# Tuning a minibinder against an RBBP9/YdeN family hydrolase

The target was an RBBP9/YdeN family alpha/beta hydrolase from Oxalobacteraceae.

Target sequence: MNQSFNPFRIVILPGLGNSGSRHWQTHWQTHWGQAHPSWRRVEHQEWITPKAEDWIANLQQALDESTMPTILVAHSLACVLTARWALQHSGPVAGAFLVAPSDVDAPGFPEGTSGFKPMPMNRLPFPSMLVASTNDFYASEERSRAFAEAWGSELVVLGARDHIGEAANLGMWPEGMALLERFAAGLTK

Starting binder: SKKKAYKILYSMLEYVARGEGNPDARKKDPEKIKEYLKLLEKFYKKGWITEKGYKKFKKILEEYL

A model of the two together, with the target as the first chain:
Amino acid sequence: MNQSFNPFRIVILPGLGNSGSRHWQTHWQTHWGQAHPSWRRVEHQEWITPKAEDWIANLQQALDESTMPTILVAHSLACVLTARWALQHSGPVAGAFLVAPSDVDAPGFPEGTSGFKPMPMNRLPFPSMLVASTNDFYASEERSRAFAEAWGSELVVLGARDHIGEAANLGMWPEGMALLERFAAGLTK
Amino acid sequence: SKKKAYKILYSMLEYVARGEGNPDARKKDPEKIKEYLKLLEKFYKKGWITEKGYKKFKKILEEYL
Repeated sequence: MNQSFNPFRIVILPGLGNSGSRHWQTHWQTHWGQAHPSWRRVEHQEWITPKAEDWIANLQQALDESTMPTILVAHSLACVLTARWALQHSGPVAGAFLVAPSDVDAPGFPEGTSGFKPMPMNRLPFPSMLVASTNDFYASEERSRAFAEAWGSELVVLGARDHIGEAANLGMWPEGMALLERFAAGLTK
Repeated sequence: SKKKAYKILYSMLEYVARGEGNPDARKKDPEKIKEYLKLLEKFYKKGWITEKGYKKFKKILEEYL
């Protein structure tokens, strides 16, 4: 078994501020994505004060590049991007791996984004797994459960992993890769 | 507006202080960091940021210089 996830294409969706060299998404891209052309990472023109319309267009463009069944691997605000994209758009999305969705309706969510509010609370038209942390500043465990219920996601609550992002410094994140592998295996059954 | 710009900067500084986003991009743009330091000083002098917050954010931003 290789980390290419055949027959699935992998599309990595970084959250607010992009993902740096310590982020598990960057580790996965560097280790597997460059050796496996079925992996793709979306770039945005604006990472700090994003407009949802622009991020949706970039996601759609990445999906339009291929007819391969695709797993979205999203972190933080990109989970909200996924849910908003799905409201009015379609593509070859076989499933979504949604890590630490940020609660755009919470008082602590950063200012400067536009078009992401309110939190989309609609069922996703594809299978999904939501991976949550018990001490995520950007989404309470209670709110993450509400997102999973609304989206129809399988909920996996980890212990204290902060925002499961840059600061968590998870490296290759073997725990997360095992979750993604299990999720992907469920899509082929 | 200046009030909106203040809120955007402050919330971004909190996000940075929690270690999120892309610190590598910040290290590649020291002129933007210097701009943020000037705004932080300005907002502190206006009384919009506590002394504790000012010291915290200043330390964090200076690490990227």

All structures and outcomes here were predicted by computer rather than measured, and real binding may differ.

## The binder's loop and flanking helices

The first step was Asn22Asp + Glu35Lys. The binder's Asn22 lay against the target's Asn18, Ser19 and Gly20 and shared a backbone hydrogen bond with its Gly17; Glu35 had no lasting contact. The variant was expected to be a stronger binder and became the best design so far. Asp22 kept the same contacts, Lys35 made none, and the binder's Asp24 lost a hydrogen bond to the target's Ser21 backbone, so the contacts did not explain the gain.

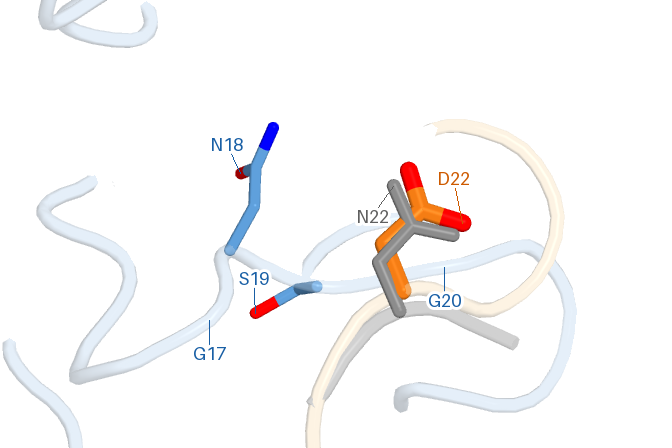
Asn22Asp beside target residues Gly17 to Gly20, with the old side chain gray, the new one orange and the target blue. Throughout, dashed lines are the polar contacts of just the one model drawn; the description keeps to bonds found in a majority of the models.

Next came Tyr15Phe + Ala25Ile + Tyr64Leu. Tyr15 touched the target's Leu16, Pro110 and Tyr138 and hydrogen-bonded to the Leu16 backbone, while Ala25 and Tyr64 made no steady contact. A weaker binder was expected. Ile25 reached the target's Trp47 and Leu64 stayed clear, but Phe15, lacking a hydroxyl, lost the hydrogen bond and Pro110. Those losses may have outweighed the new contact.

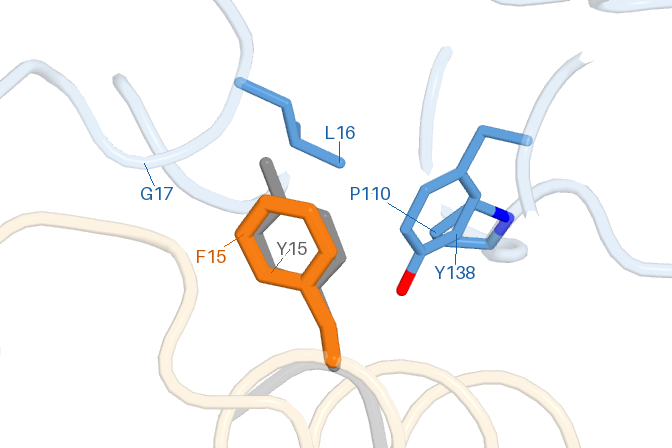
Tyr15Phe with the target's Leu16, Gly17, Pro110 and Tyr138.

Ile8Asn + Arg18Leu changed two residues in the first helix: Ile8 rested on the target's Glu111 and Gly112, and Arg18 on its Phe137 and Tyr138. This design was expected to be a far weaker binder. It could not be placed reliably on the target. Polar Asn may have packed poorly, or Leu may have lacked Arg's reach and charge.

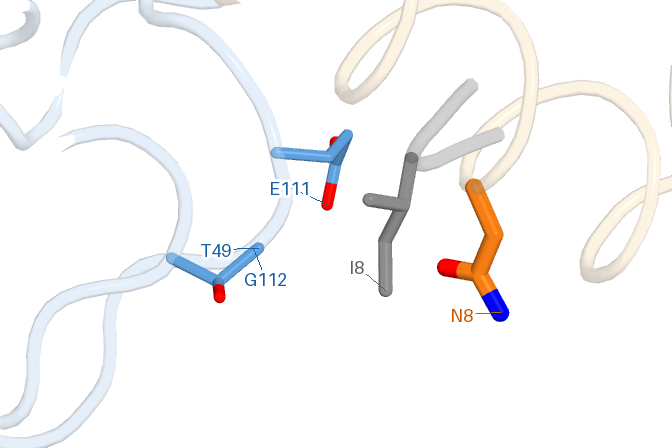
Ile8Asn overlaid on the earlier pose, near the target's Thr49, Glu111 and Gly112.

Tyr15Phe + Ala25Ile + Arg26Tyr revisited Tyr15, with its hydrogen bond to the target's Leu16, and Ala25, adding a change at Arg26, which likewise had no steady partner. The combination was expected to be a stronger binder, and all three substitutions were carried forward. Phe15 kept the target's Leu16 and Tyr138, Ile25 met Gly17 and Trp47, and Tyr26 covered Ile48; the binder's Lys7 also reached the target's Glu111. Comparison with the second step suggested that Tyr26's hydrophobic packing helped, although the two variants also differed at position 64.

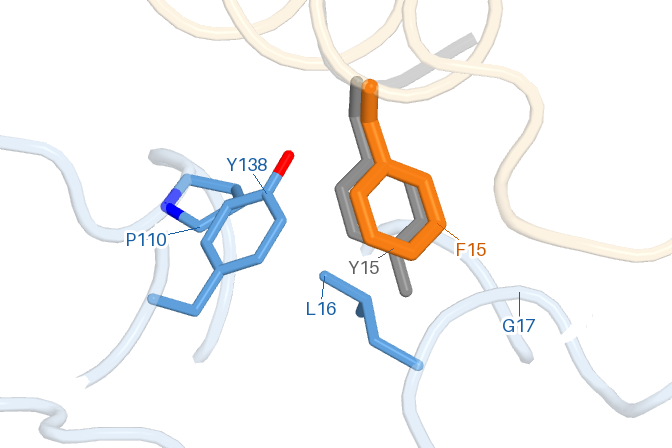
Tyr15Phe among the target's Leu16, Gly17, Pro110 and Tyr138.

In Phe15Val + Gly21Lys, the outgoing Phe15 leaned on the target's Leu16 and Tyr138, while Gly21 only grazed its Leu16, Gly17, Asn18 and Glu166. The expectation was a much weaker binder. No dependable binding position emerged. Val probably left the ring's space unfilled, and Lys may have crowded the loop.

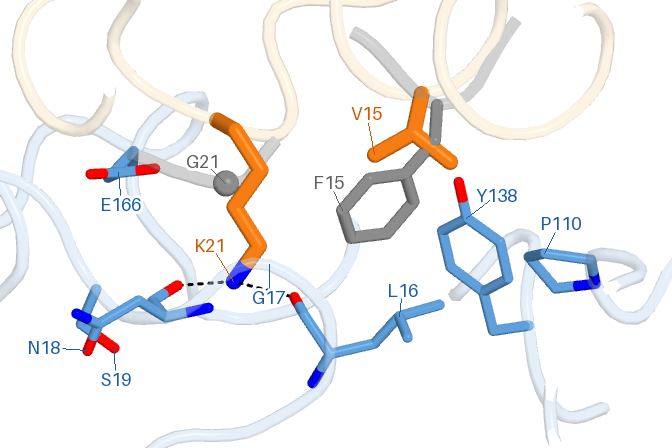
Phe15Val + Gly21Lys near the target's Leu16, Gly17, Asn18, Pro110, Tyr138 and Glu166.

Gly19Lys + Asp22Asn altered both of the loop's backbone-to-backbone anchors, Gly19 on the target's Ala167 and Asp22 on its Gly17. The pair was expected to give a far weaker binder. Its placement was uncertain. Since Asn22 had been accommodated at the start, suspicion fell on Lys19: glycine allows backbone angles that other residues resist.

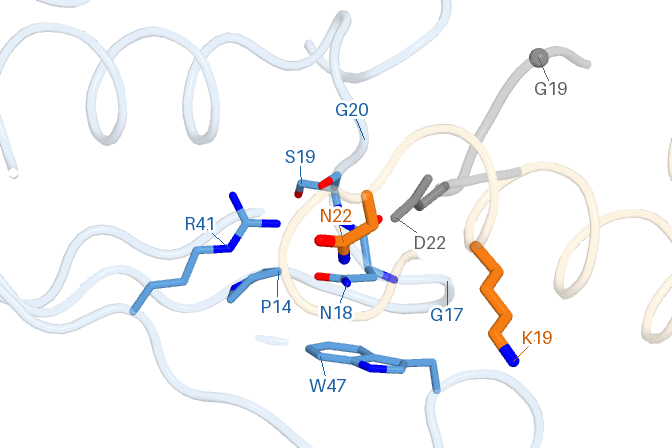
Gly19Lys + Asp22Asn on the earlier pose, near the target's Gly17 to Gly20, Arg41 and Trp47.

Glu20Pro + Asp22Ala + Tyr26Phe followed. Glu20 touched the target's His163 and hydrogen-bonded to its Glu166 backbone, Asp22 lay along target residues 17 to 20, and Tyr26 covered the target's Ile48. Here a much weaker binder was expected. No trustworthy complex was predicted. Proline could have distorted the loop and Ala offered less contact, but no substitution was isolated.

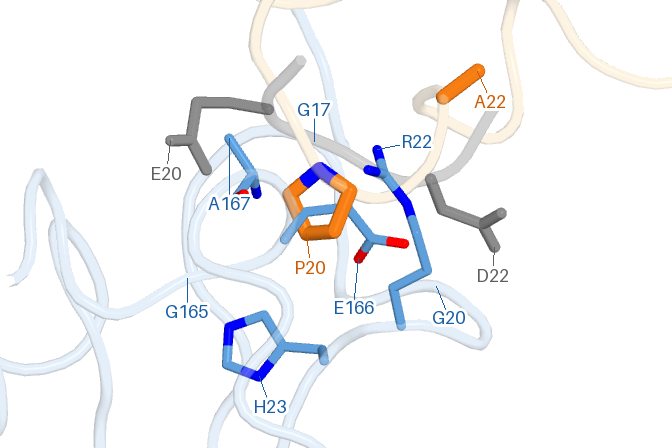
Glu20Pro + Asp22Ala on the earlier pose, near the target's Gly17, Gly20, Glu166 and Ala167.

Arg18Ile + Gly19Met replaced the residues that met the target's Phe137 and Tyr138 and its Ala167, respectively. The result was expected to be a far weaker binder. Its position on the target was unresolved. Branched Ile may have suited the aromatic pair poorly, and Met may have strained the turn.

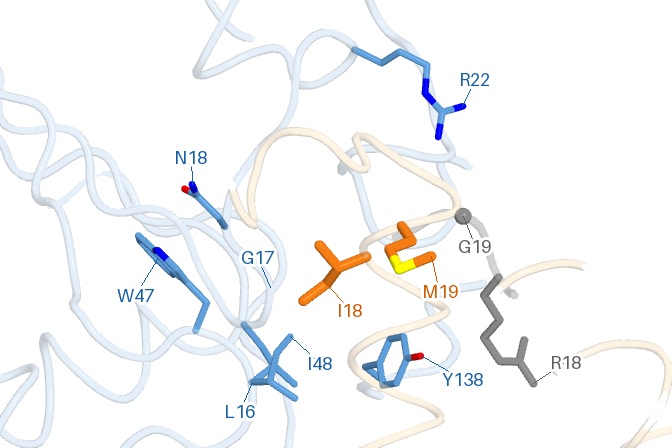
Arg18Ile + Gly19Met on the earlier pose, near the target's Leu16, Trp47, Ile48 and Tyr138.

Phe15Tyr + Asp22Gln changed the ring on the target's Leu16 and Tyr138 and the short side chain on its Asn18, Ser19 and Gly20. This was expected to make a much weaker binder. Tyr15 regained its original contacts. Gln22 kept the backbone bond and Gly20 but traded the target's Asn18 and Ser19 for Glu166, and the binder's Ile25 lost the target's Gly17. The longer Gln probably fitted the loop less well.

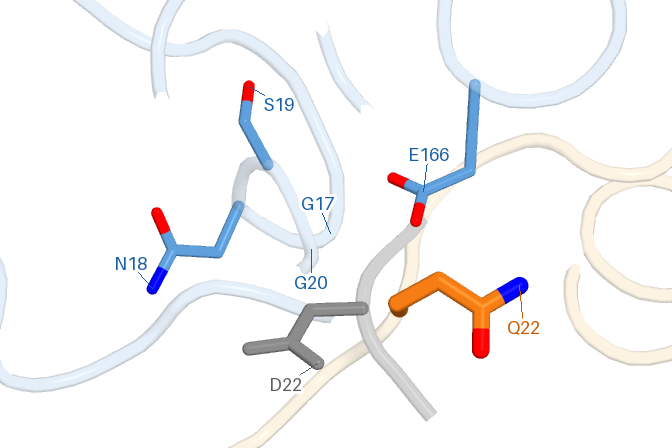
Asp22Gln with the target's Gly17 to Gly20 and Glu166.

## The outer helices and the contact face

Lys52Glu + Tyr64Leu involved two residues of the binder's fourth helix, neither in steady contact with the target. The variant was expected to be a stronger binder and took over as the best design so far. Neither new residue engaged the target, so any benefit was presumably indirect, perhaps through folding or overall charge.

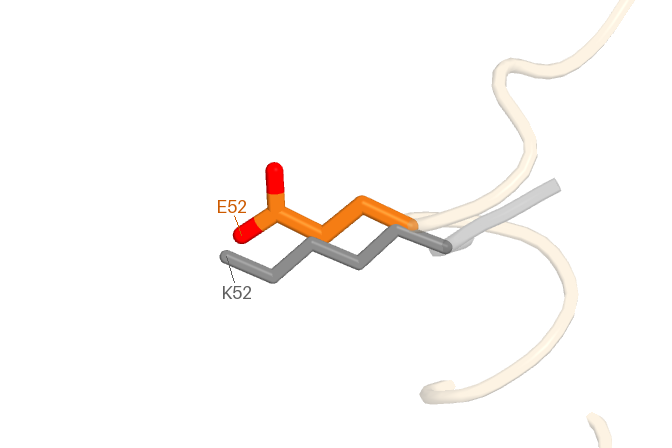
Lys52Glu, with no target residue near enough to draw.

Arg18His + Gly19His + Glu20Arg rewrote the stretch touching the target's Phe137, Tyr138, His163, Glu166 and Ala167. A far weaker binder was expected. No reliable arrangement was found. As in the other Gly19 variants, losing glycine was a plausible cause, though never tested alone.

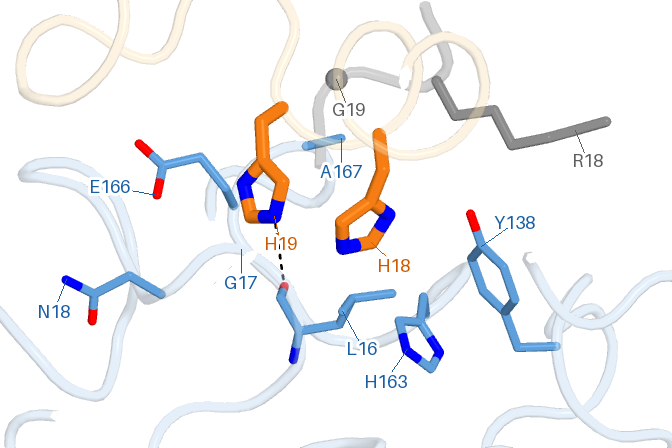
Arg18His + Gly19His near the target's Leu16, Tyr138, His163, Glu166 and Ala167.

Glu41Lys + Glu63Asp changed residues in the third and fourth helices that had no lasting target partners. The design was expected to be about as strong a binder and was not kept. Both replacements stayed off the interface, which probably explained the tolerance.

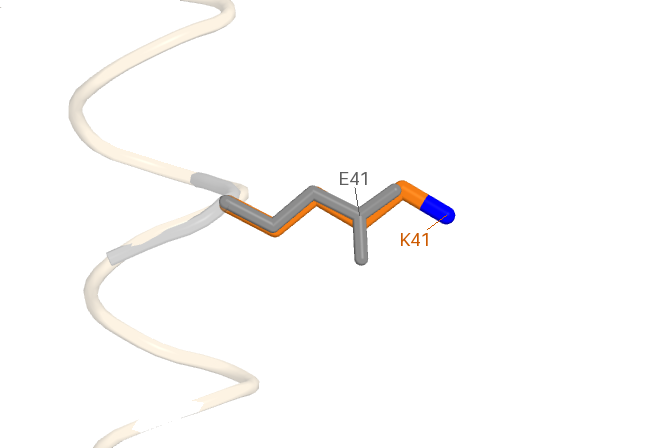
Glu41Lys, with no target residue within drawing range.

Ile8Val + Phe15Leu shrank Ile8, on the target's Glu111 and Gly112, and Phe15, on its Leu16 and Tyr138. The expected outcome was a weaker binder. Val8 retained only Glu111 and Leu15 only Leu16, and the binder's Arg18 also lost the target's Tyr138. Hydrophobicity apparently needed enough bulk to span these surfaces.

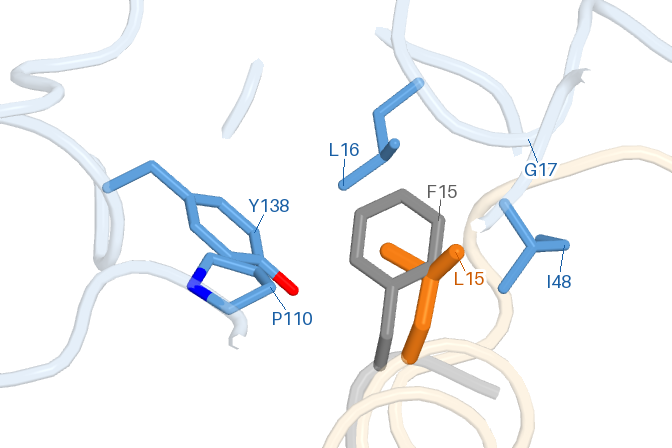
Phe15Leu with the target's Leu16, Gly17, Ile48, Pro110 and Tyr138.

Asp22Glu + Ile25Val lengthened the residue along target residues 17 to 20 and shortened the one on its Gly17, Asn18 and Trp47. Together they were expected to yield a far weaker binder. Glu22 gained a hydrogen bond to the target's Asn18 but lost Ser19, while Val25 left Gly17 and Asn18, touching Trp47 and Ile48. Echoing Gln22, this suggested that length mattered at position 22 even with the charge preserved, although Val25 may have contributed.

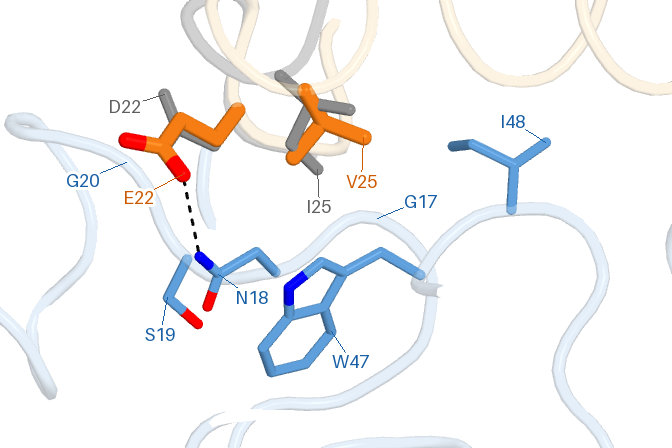
Asp22Glu + Ile25Val beside the target's Gly17 to Gly20, Trp47 and Ile48.

Lys2Leu + Arg18Lys paired Lys2, which had no steady contact, with Arg18, on the target's Phe137 and Tyr138. The variant was expected to be neither a stronger nor a weaker binder and was set aside. Leu2 stayed clear and Lys18 kept both aromatic partners, suggesting that either long, positive side chain could serve.

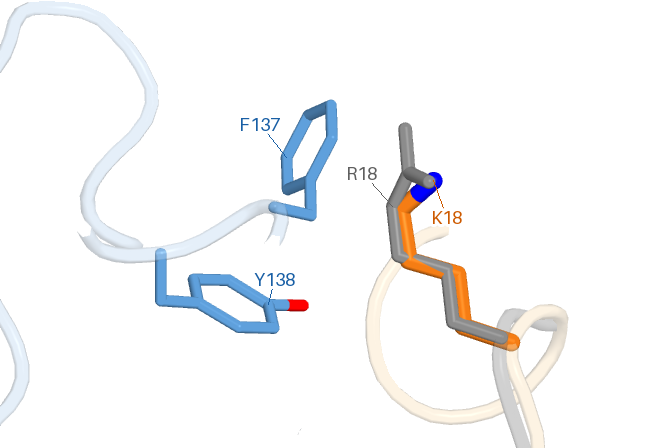
Arg18Lys against the target's Phe137 and Tyr138.

## The whole interface

The best design overall carried Tyr15Phe + Asn22Asp + Ala25Ile + Arg26Tyr + Glu35Lys + Lys52Glu + Tyr64Leu. It was expected to be a far stronger binder than the starting design, with a confidently predicted interface.

Final binder: SKKKAYKILYSMLEFVARGEGDPDIYKKDPEKIKKYLKLLEKFYKKGWITEEGYKKFKKILEELL

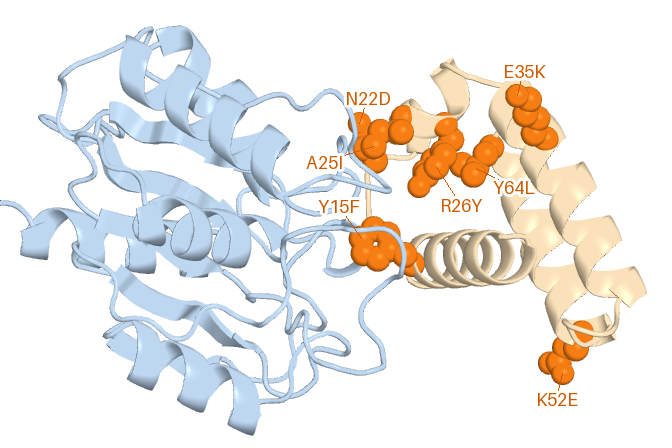
The final complex, with the target pale blue, the binder pale orange and side chains differing from the start as orange spheres.

Along the binder's first helix, the predictions favored Ile8 on the target's Glu111 and Gly112, an aromatic ring at 15 on its Leu16 and Tyr138, and Arg or Lys at 18 on its Phe137 and Tyr138. Ser11, hydrogen-bonded to the target's Glu111 backbone, and Met12, on its Ile48, were never varied.

In the binder's loop, they favored Gly19, Glu20, Gly21 and a short polar residue such as Asp at 22, followed by bulky Ile25 and Tyr26 over the target's Trp47 and Ile48. Because substitutions always came in groups, these preferences remained inferences. The predictions argued against smaller side chains at 8 and 15, replacing either loop glycine, and lengthening residue 22.